# Side-chain substitutions in a minibinder for acyl-CoA thioesterase

The target is an acyl-CoA thioesterase from Eubacteriales.

Target sequence: MEVKTQKDSYTVMTELVLSSHVNGSGRLFGGQLMSWMDIAGAICAKRHANCEVVTASAHQLEFFNPALPNDIIIITAEIYNVGRTSMKVHVNVSVEEYGKDRNKTIKTCSAVFVYVAIDKDGIKHQVPKLRLEDGTVLGKSE

Starting binder sequence: GKVVRFKVGNVDVEIRKEGDKVVVDIKFRDPNALFMSREEVKKYYEKIFGDREFYDEVKTILNVEFEFRQ

Here is the predicted structure of the unmutated complex.
């Protein structure tokens, strides 16, 4: 049984907000942001499972601050729990304002995404257990 | 302060107020969701969140003030 750590799959994505990414109010489209978050979480989940993953759900999605044109988006994804085939990933988004003498970063959005590992036949696939920093090992065998 | 629930195809969406925050839960239901490509999932996000009017309507229904605008 393979056991992995959170660092084995931790993922950072960086994006630049373009005018094509914003809605009529000048803010980043929520759908675009969700897509970026889903991708970051999926990369994290694929790194843990070492196989194809599909999105099952997104939970606790909160919007704190908007993203504006020319903002830099920093998206982090960290696995924090696993079942037999499922993986729960914390995804957090921060925005850096551009154009001032000093940089500012603000929390933009957070959510938990749930991914399920599948094999090349589309059948649910067991994932490695997850060892946390305190030594706790999560996951199910069958 | 209410809960709004709706469906977009095979996706269940719940939007609720928790304190002063708006929280969104999305669930891709039934076995067919397990075969959705990321491109298909992206289309659902675009339908759910792709319109400013939808976002403003949710705020009104949940009677939430957003201090993050402008």
């Amino acid at each position: 049984m393979e056991v992995k750590t959170q660092k084995d799959s931790y993922t950072v994505m960086t994006e630049l907000v373009l005018s094509s990414h914003v809605n009529g109010s000048g803010r980043l489209f929520g759908g675009q942001l969700m897509s970026w978050m889903d991708i970051a979480g999926a990369i994290c989940a694929k790194r843990h499972a070492n196989c194809e993953v599909v999105t099952a759900s997104a939970h606790q999605l909160e919007f704190f601050n908007p993203a504006l044109p020319n903002d830099i988006i920093i998206i982090t994804a960290e696995i924090y729990n696993v079942g037999r085939t499922s993986m729960k990933v914390h995804v957090n988004v921060s925005v850096e304002e551009y154009g001032k003498d000093r940089n500012k970063t603000i929390k933009t959005c957070s959510a938990v995404f749930v991914y399920v590992a599948i094999d090349k036949d589309g059948i649910k696939h067991q994932v490695p257990k997850l060892r946390l920093e305190d030594g706790t090992v999560l996951g199910k065998s069958e | 302060g209410k809960v709004v629930r709706f469906k977009v195809g095979n996706v269940d969406v719940e939007i609720r107020k928790e304190g002063d925050k708006v929280v969104v839960d999305i669930k891709f239901r039934d076995p067919n969701a397990l075969f959705m490509s990321r491109e298909e999932v992206k289309k659902y996000y675009e339908k759910i969140f792709g319109d400013r009017e939808f976002y403003d309507e949710v705020k009104t229904i949940l009677n939430v003030e957003f201090e993050f605008r402008q």

All structures and binding outcomes here come from computation, and none has been measured.

## D25E/F49R

Q: How does D25E/F49R compare with the starting binder, the first reference?

A: Predicted binding is far weaker, with no reliable placement on the target. In the reference, D25 on strand 3 hydrogen-bonds to target Q60's backbone, and F49 on helix 1 rests against target G30, G31, M34, L61 and F63. Arginine probably suits that nonpolar patch poorly, though E25 may contribute.

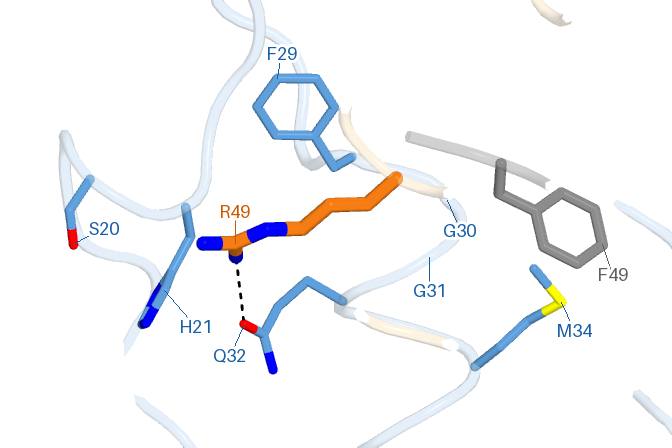
F49R near target G30, G31 and M34, with the old side chain gray, the new one orange and target residues blue. These views use one predicted model apiece and draw its polar contacts as dashes; some don't hold up in repeat predictions, and the text doesn't count them.

## K21F/I26V/V41L/R52L

Q: What follows from K21F/I26V/V41L/R52L?

A: The design is predicted to destabilize the complex. On strand 3, F21 leans against target E62, but V26 loses I26's backbone hydrogen bond to target A58. The helical L41 and L52 only graze the target. The binder shifts position, and no single substitution can be blamed.

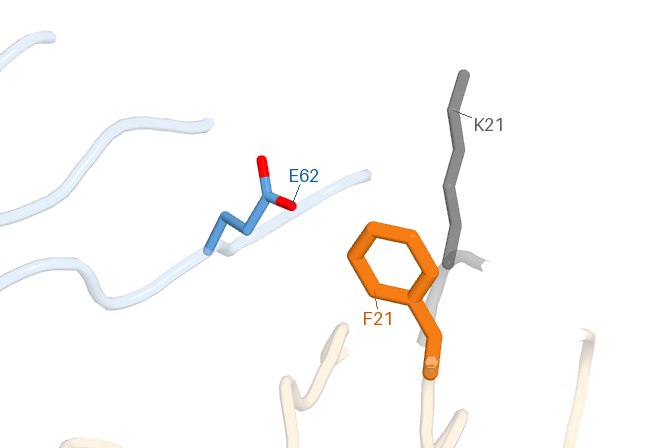
K21F beside target E62, with the old binder overlaid on the new pose.

## K27V/F66Y

Q: What does K27V/F66Y do?

A: Predicted binding is stronger, and this design becomes the reference. K27 on strand 3 lies against target S57, whereas V27 merely brushes A56, S57 and H59. Loop position 66 has no lasting contact either way. Binder E18 no longer sits near the like-charged target E62, which may help, as may valine's preference for strands.

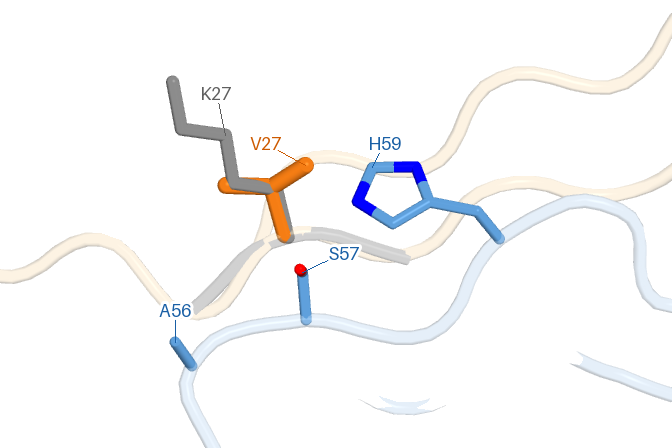
K27V beside target A56, S57 and H59.

## R38D/K42R

Q: How does helix 1 respond to R38D/K42R?

A: The pair is predicted to destabilize the complex greatly. Binder R38 forms a salt bridge with target D38 and hydrogen-bonds to T55 and the V53 backbone. Aspartate keeps none of this and puts negative charge near an acidic residue. That is the likelier cause, since binder R42 retains K42's contact with target S35.

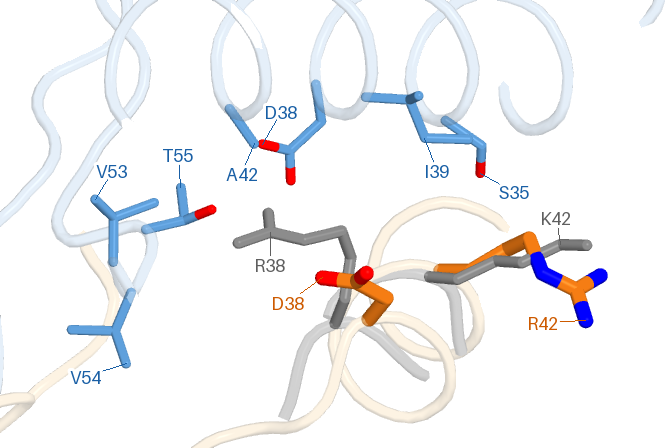
R38D/K42R near target S35, D38, V53 and T55.

## F28Y/R38G

Q: What happens with F28Y/R38G?

A: Predicted binding is much weaker, and the binder's position becomes uncertain. F28 on strand 3 nestles against target T55 and A56, where tyrosine must accommodate an extra hydroxyl. Glycine removes R38's polar network and may loosen helix 1. Either could be responsible.

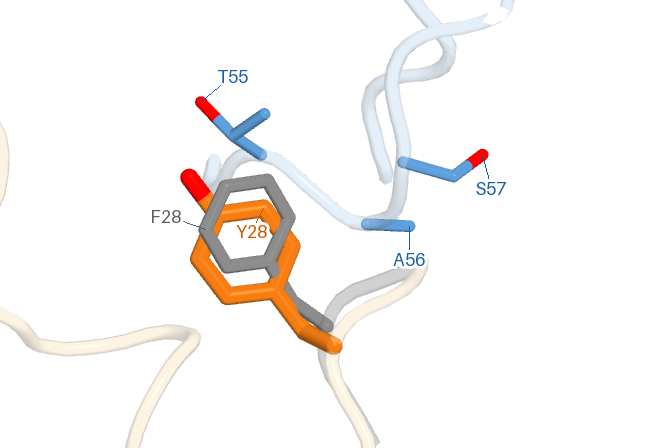
F28Y beside target T55, A56 and S57.

## F28V/R38Y/F49V/R52M

Q: Where does F28V/R38Y/F49V/R52M leave the complex?

A: It is predicted to be strongly destabilized, with no dependable arrangement. Both interface phenylalanines shrink, and tyrosine cannot reproduce the salt bridge to target D38. These changes probably matter more than replacing R52 on helix 2, which only skims target N23.

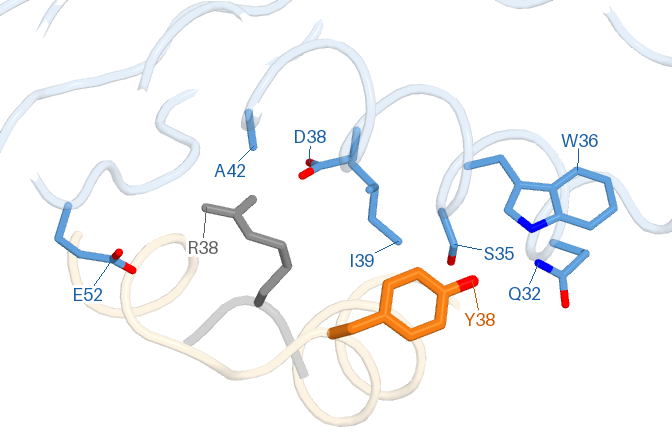
R38Y near target S35, D38 and A42, with the variant overlaid on the earlier pose.

## V22R/D25Y

Q: How does V22R/D25Y on strand 3 fare?

A: Predicted binding is far weaker. R22 has only a glancing contact with target L61. Y25 stays against target H59 but lacks D25's hydrogen bond to Q60, and binder V24 loses its backbone bond to L61. The pairing between binder and target strands appears to fray.

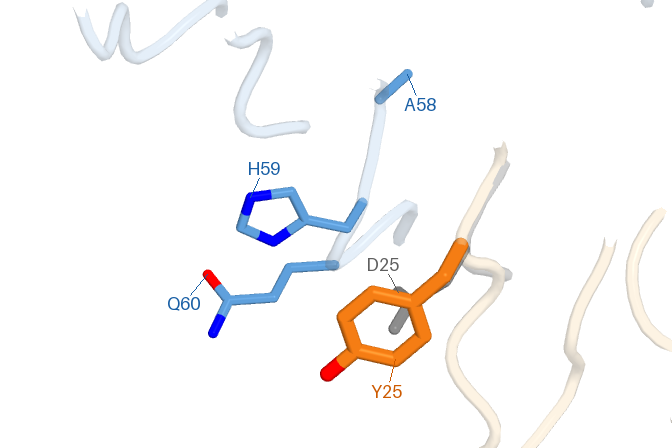
D25Y beside target A58, H59 and Q60.

## I26W/Y45R/E53Y/Q70Y

Q: What is the effect of I26W/Y45R/E53Y/Q70Y?

A: These substitutions are predicted to destabilize the complex severely, leaving no trustworthy pose. Y45 on helix 1 covers target M34 and S35 and hydrogen-bonds to D38, a combination arginine may not match. Tryptophan may crowd the strand pairing at target A58. Binder E53 and Q70 are peripheral in the reference.

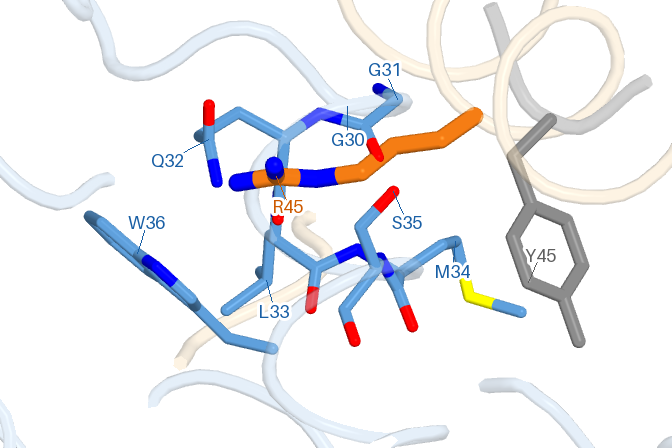
Y45R near target G31, M34 and S35, with the variant overlaid on the earlier pose.

## K21R/F49I/D51L/E53D

Q: How does K21R/F49I/D51L/E53D compare?

A: Predicted binding is weaker. I49 still meets target G30, M34 and F63 but loses G31 and L61, suggesting that it covers the patch less well than a ring. R21 trades K21's salt bridge with target E62 for contact with F64. Binder positions 51 and 53 lose faint contacts with target N23.

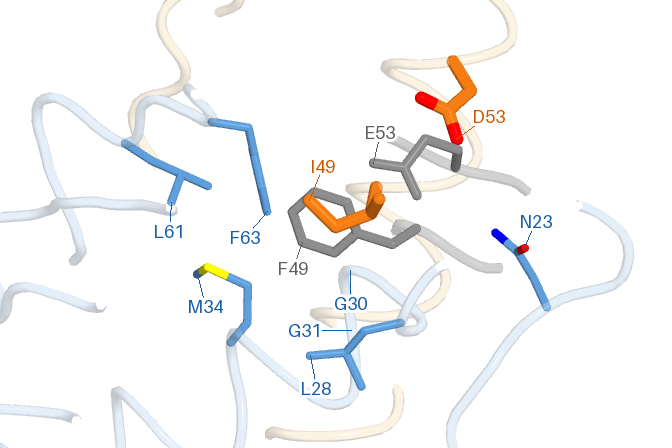
F49I/E53D near target N23, G30, M34, L61 and F63.

## I15V/K21R/V24I/Q70N

Q: What comes of I15V/K21R/V24I/Q70N?

A: This design is predicted to stabilize the complex and becomes the reference. V15 on strand 2 stays off the target, and R21 here preserves the salt bridge with target E62. I24 keeps its side-chain and backbone contacts with target L61, though not the bond to Q60. The terminal N70 gains a backbone hydrogen bond to target N23. Binder E46 and F49 also reach target F29, and binder E67 forms a salt bridge with target R27. This wider interface may explain the gain.

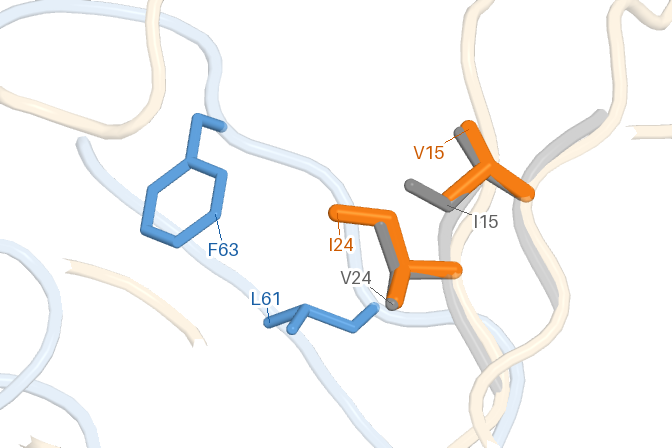
V24I/I15V, shown with target L61 and F63.

## R38N/Y66V

Q: What does R38N/Y66V change?

A: Predicted binding weakens. The shorter, neutral N38 only brushes target V53 and T55, losing arginine's hydrogen bonds and the salt bridge to target D38. V66 gives up just a light touch on target F63, so binder position 38 probably matters more.

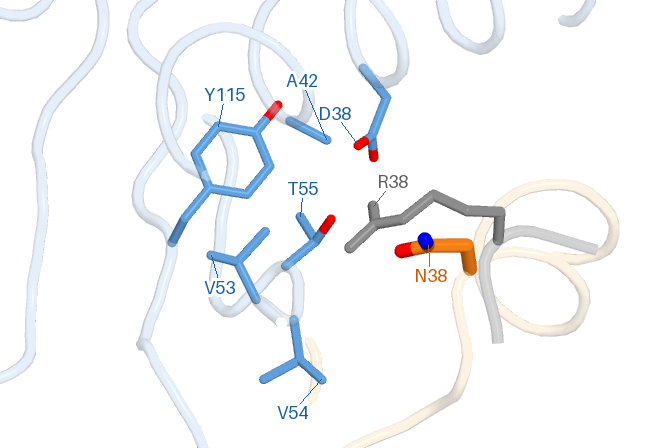
R38N near target D38, V53 and T55.

## I26W/E67R

Q: How does the complex respond to I26W/E67R?

A: It is predicted to be heavily destabilized, and no convincing pose emerges. Tryptophan again adds bulk where strand 3 pairs with target A58. In the binder's tail, E67R replaces the acidic partner of target R27 with a like charge. Crowding and repulsion are both plausible.

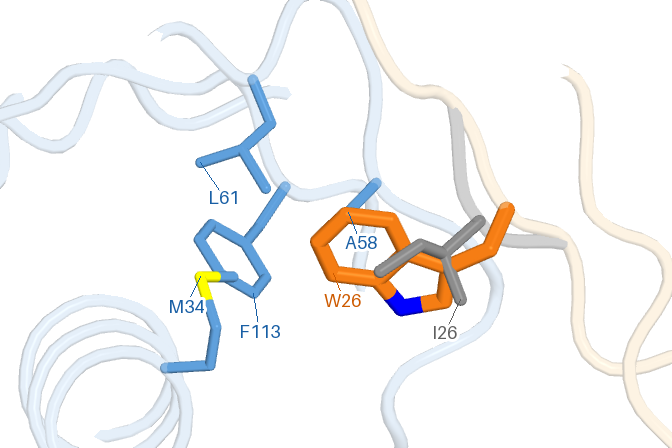
I26W near target M34, A58, L61 and F113.

## V22P

Q: What does V22P alone do to strand 3?

A: Proline is predicted to stabilize the complex, making this design the reference. Like valine, it hardly meets target L61 and E62. Elsewhere, binder F35 gains target I118 and R38 gains target A42, but R21 loses its salt bridge and E18 again approaches target E62. These mixed changes give no clear explanation, although proline may stiffen the backbone helpfully.

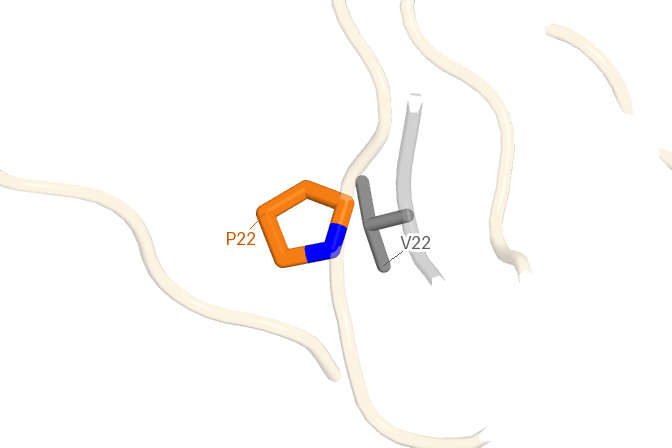
V22P, with no target residue close enough to be drawn.

## I24A/F28L/R38N/F49I

Q: What results from I24A/F28L/R38N/F49I?

A: Predicted binding is drastically weaker, with no reliable docking. Smaller side chains replace those meeting target L61, T55 and the patch around M34, while the charge facing target D38 disappears. The losses probably add up.

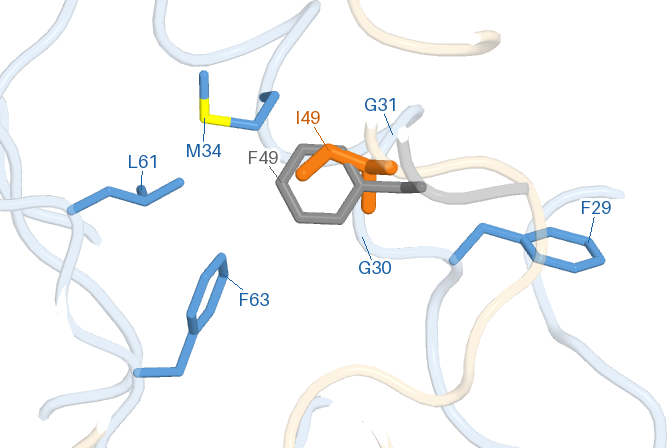
F49I near target F29, G30, G31, M34, L61 and F63.

## R16W/V23Q

Q: How does R16W/V23Q fare?

A: The pair is predicted to destabilize the complex. W16 on strand 2 loses R16's hydrogen bond to target Q60. Q23 on strand 3 hydrogen-bonds to target E62 but gives up V23's contact with Q60. Binder E67 also loses target G30 and F63. Together these losses seem to outweigh R21's restored salt bridge.

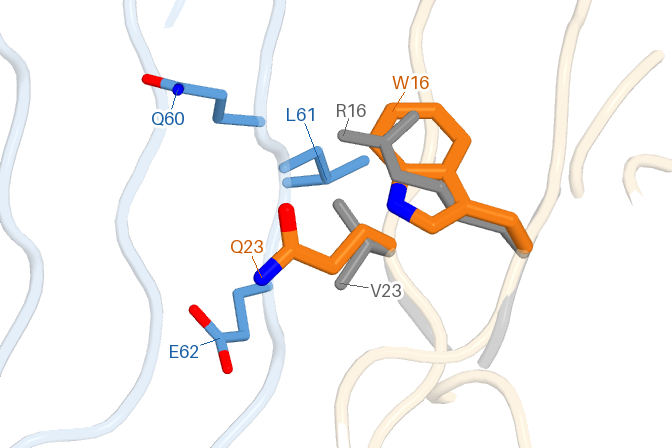
V23Q/R16W near target Q60, L61 and E62.

## P31E/I61V

Q: What is the outcome of P31E/I61V?

A: Predicted binding is stronger, and both substitutions are kept. Neither loop position 31 nor helix 2 position 61 contacts the target steadily, before or after. Binder R69 gains a backbone hydrogen bond to target G24, while K42 leaves target S35. Any benefit is presumably indirect.

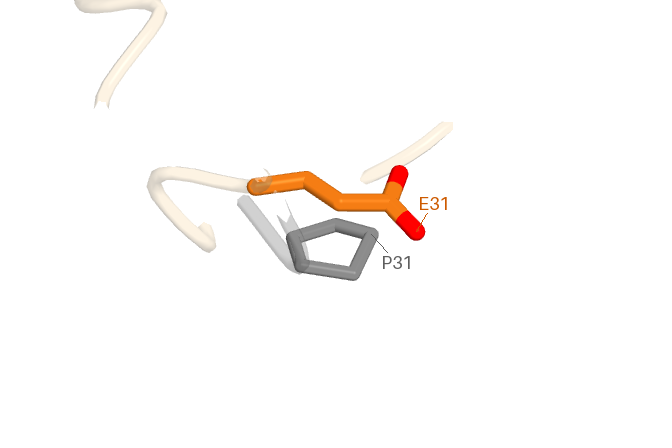
P31E, with no target residue near enough to be shown.

## What the target wants from a binder

The best design combines K27V/F66Y, I15V/K21R/V24I/Q70N, V22P and P31E/I61V. Its predicted binding is far stronger than the starting binder's, and its interface is modelled with confidence.

Final binder sequence: GKVVRFKVGNVDVEVRKEGDRPVIDIVFRDENALFMSREEVKKYYEKIFGDREFYDEVKTVLNVEYEFRN

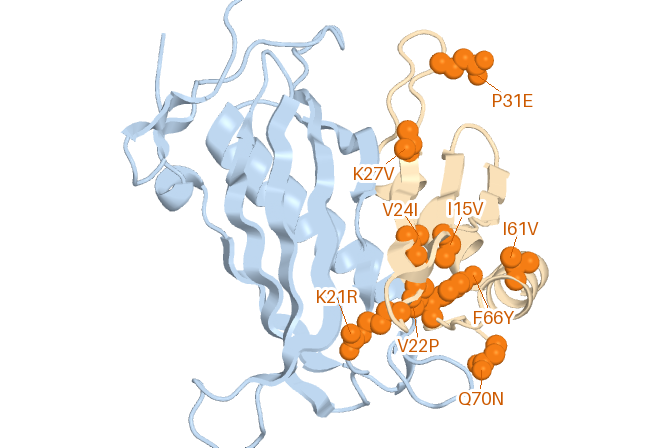
The final complex, with the target pale blue, the binder pale orange and side chains that differ from the start as orange spheres.

The predictions favor a binder strand whose residues 24, 26 and 28 pair through their backbones with target L61, A58 and A56. Along it, they favor valine or isoleucine at 24, aspartate at 25 for target Q60, isoleucine at 26 and phenylalanine at 28. Proline suits position 22, the only substitution tested alone.

On helix 1, they favor a long, positive R38 for target D38, V53 and T55. Y45 supplies a ring for target M34 and a hydroxyl for D38, while F49 covers the nonpolar patch around target G30, M34, L61 and F63. The binder's tail adds an acidic E67 for target R27 and hydrogen bonds to target N23 and G24.

The predictions argue against replacing binder R38, shrinking F28 or F49, and placing tryptophan at 26 or arginine at 45, 49 or 67. Each of these changes comes with other substitutions, so its individual cost remains an inference.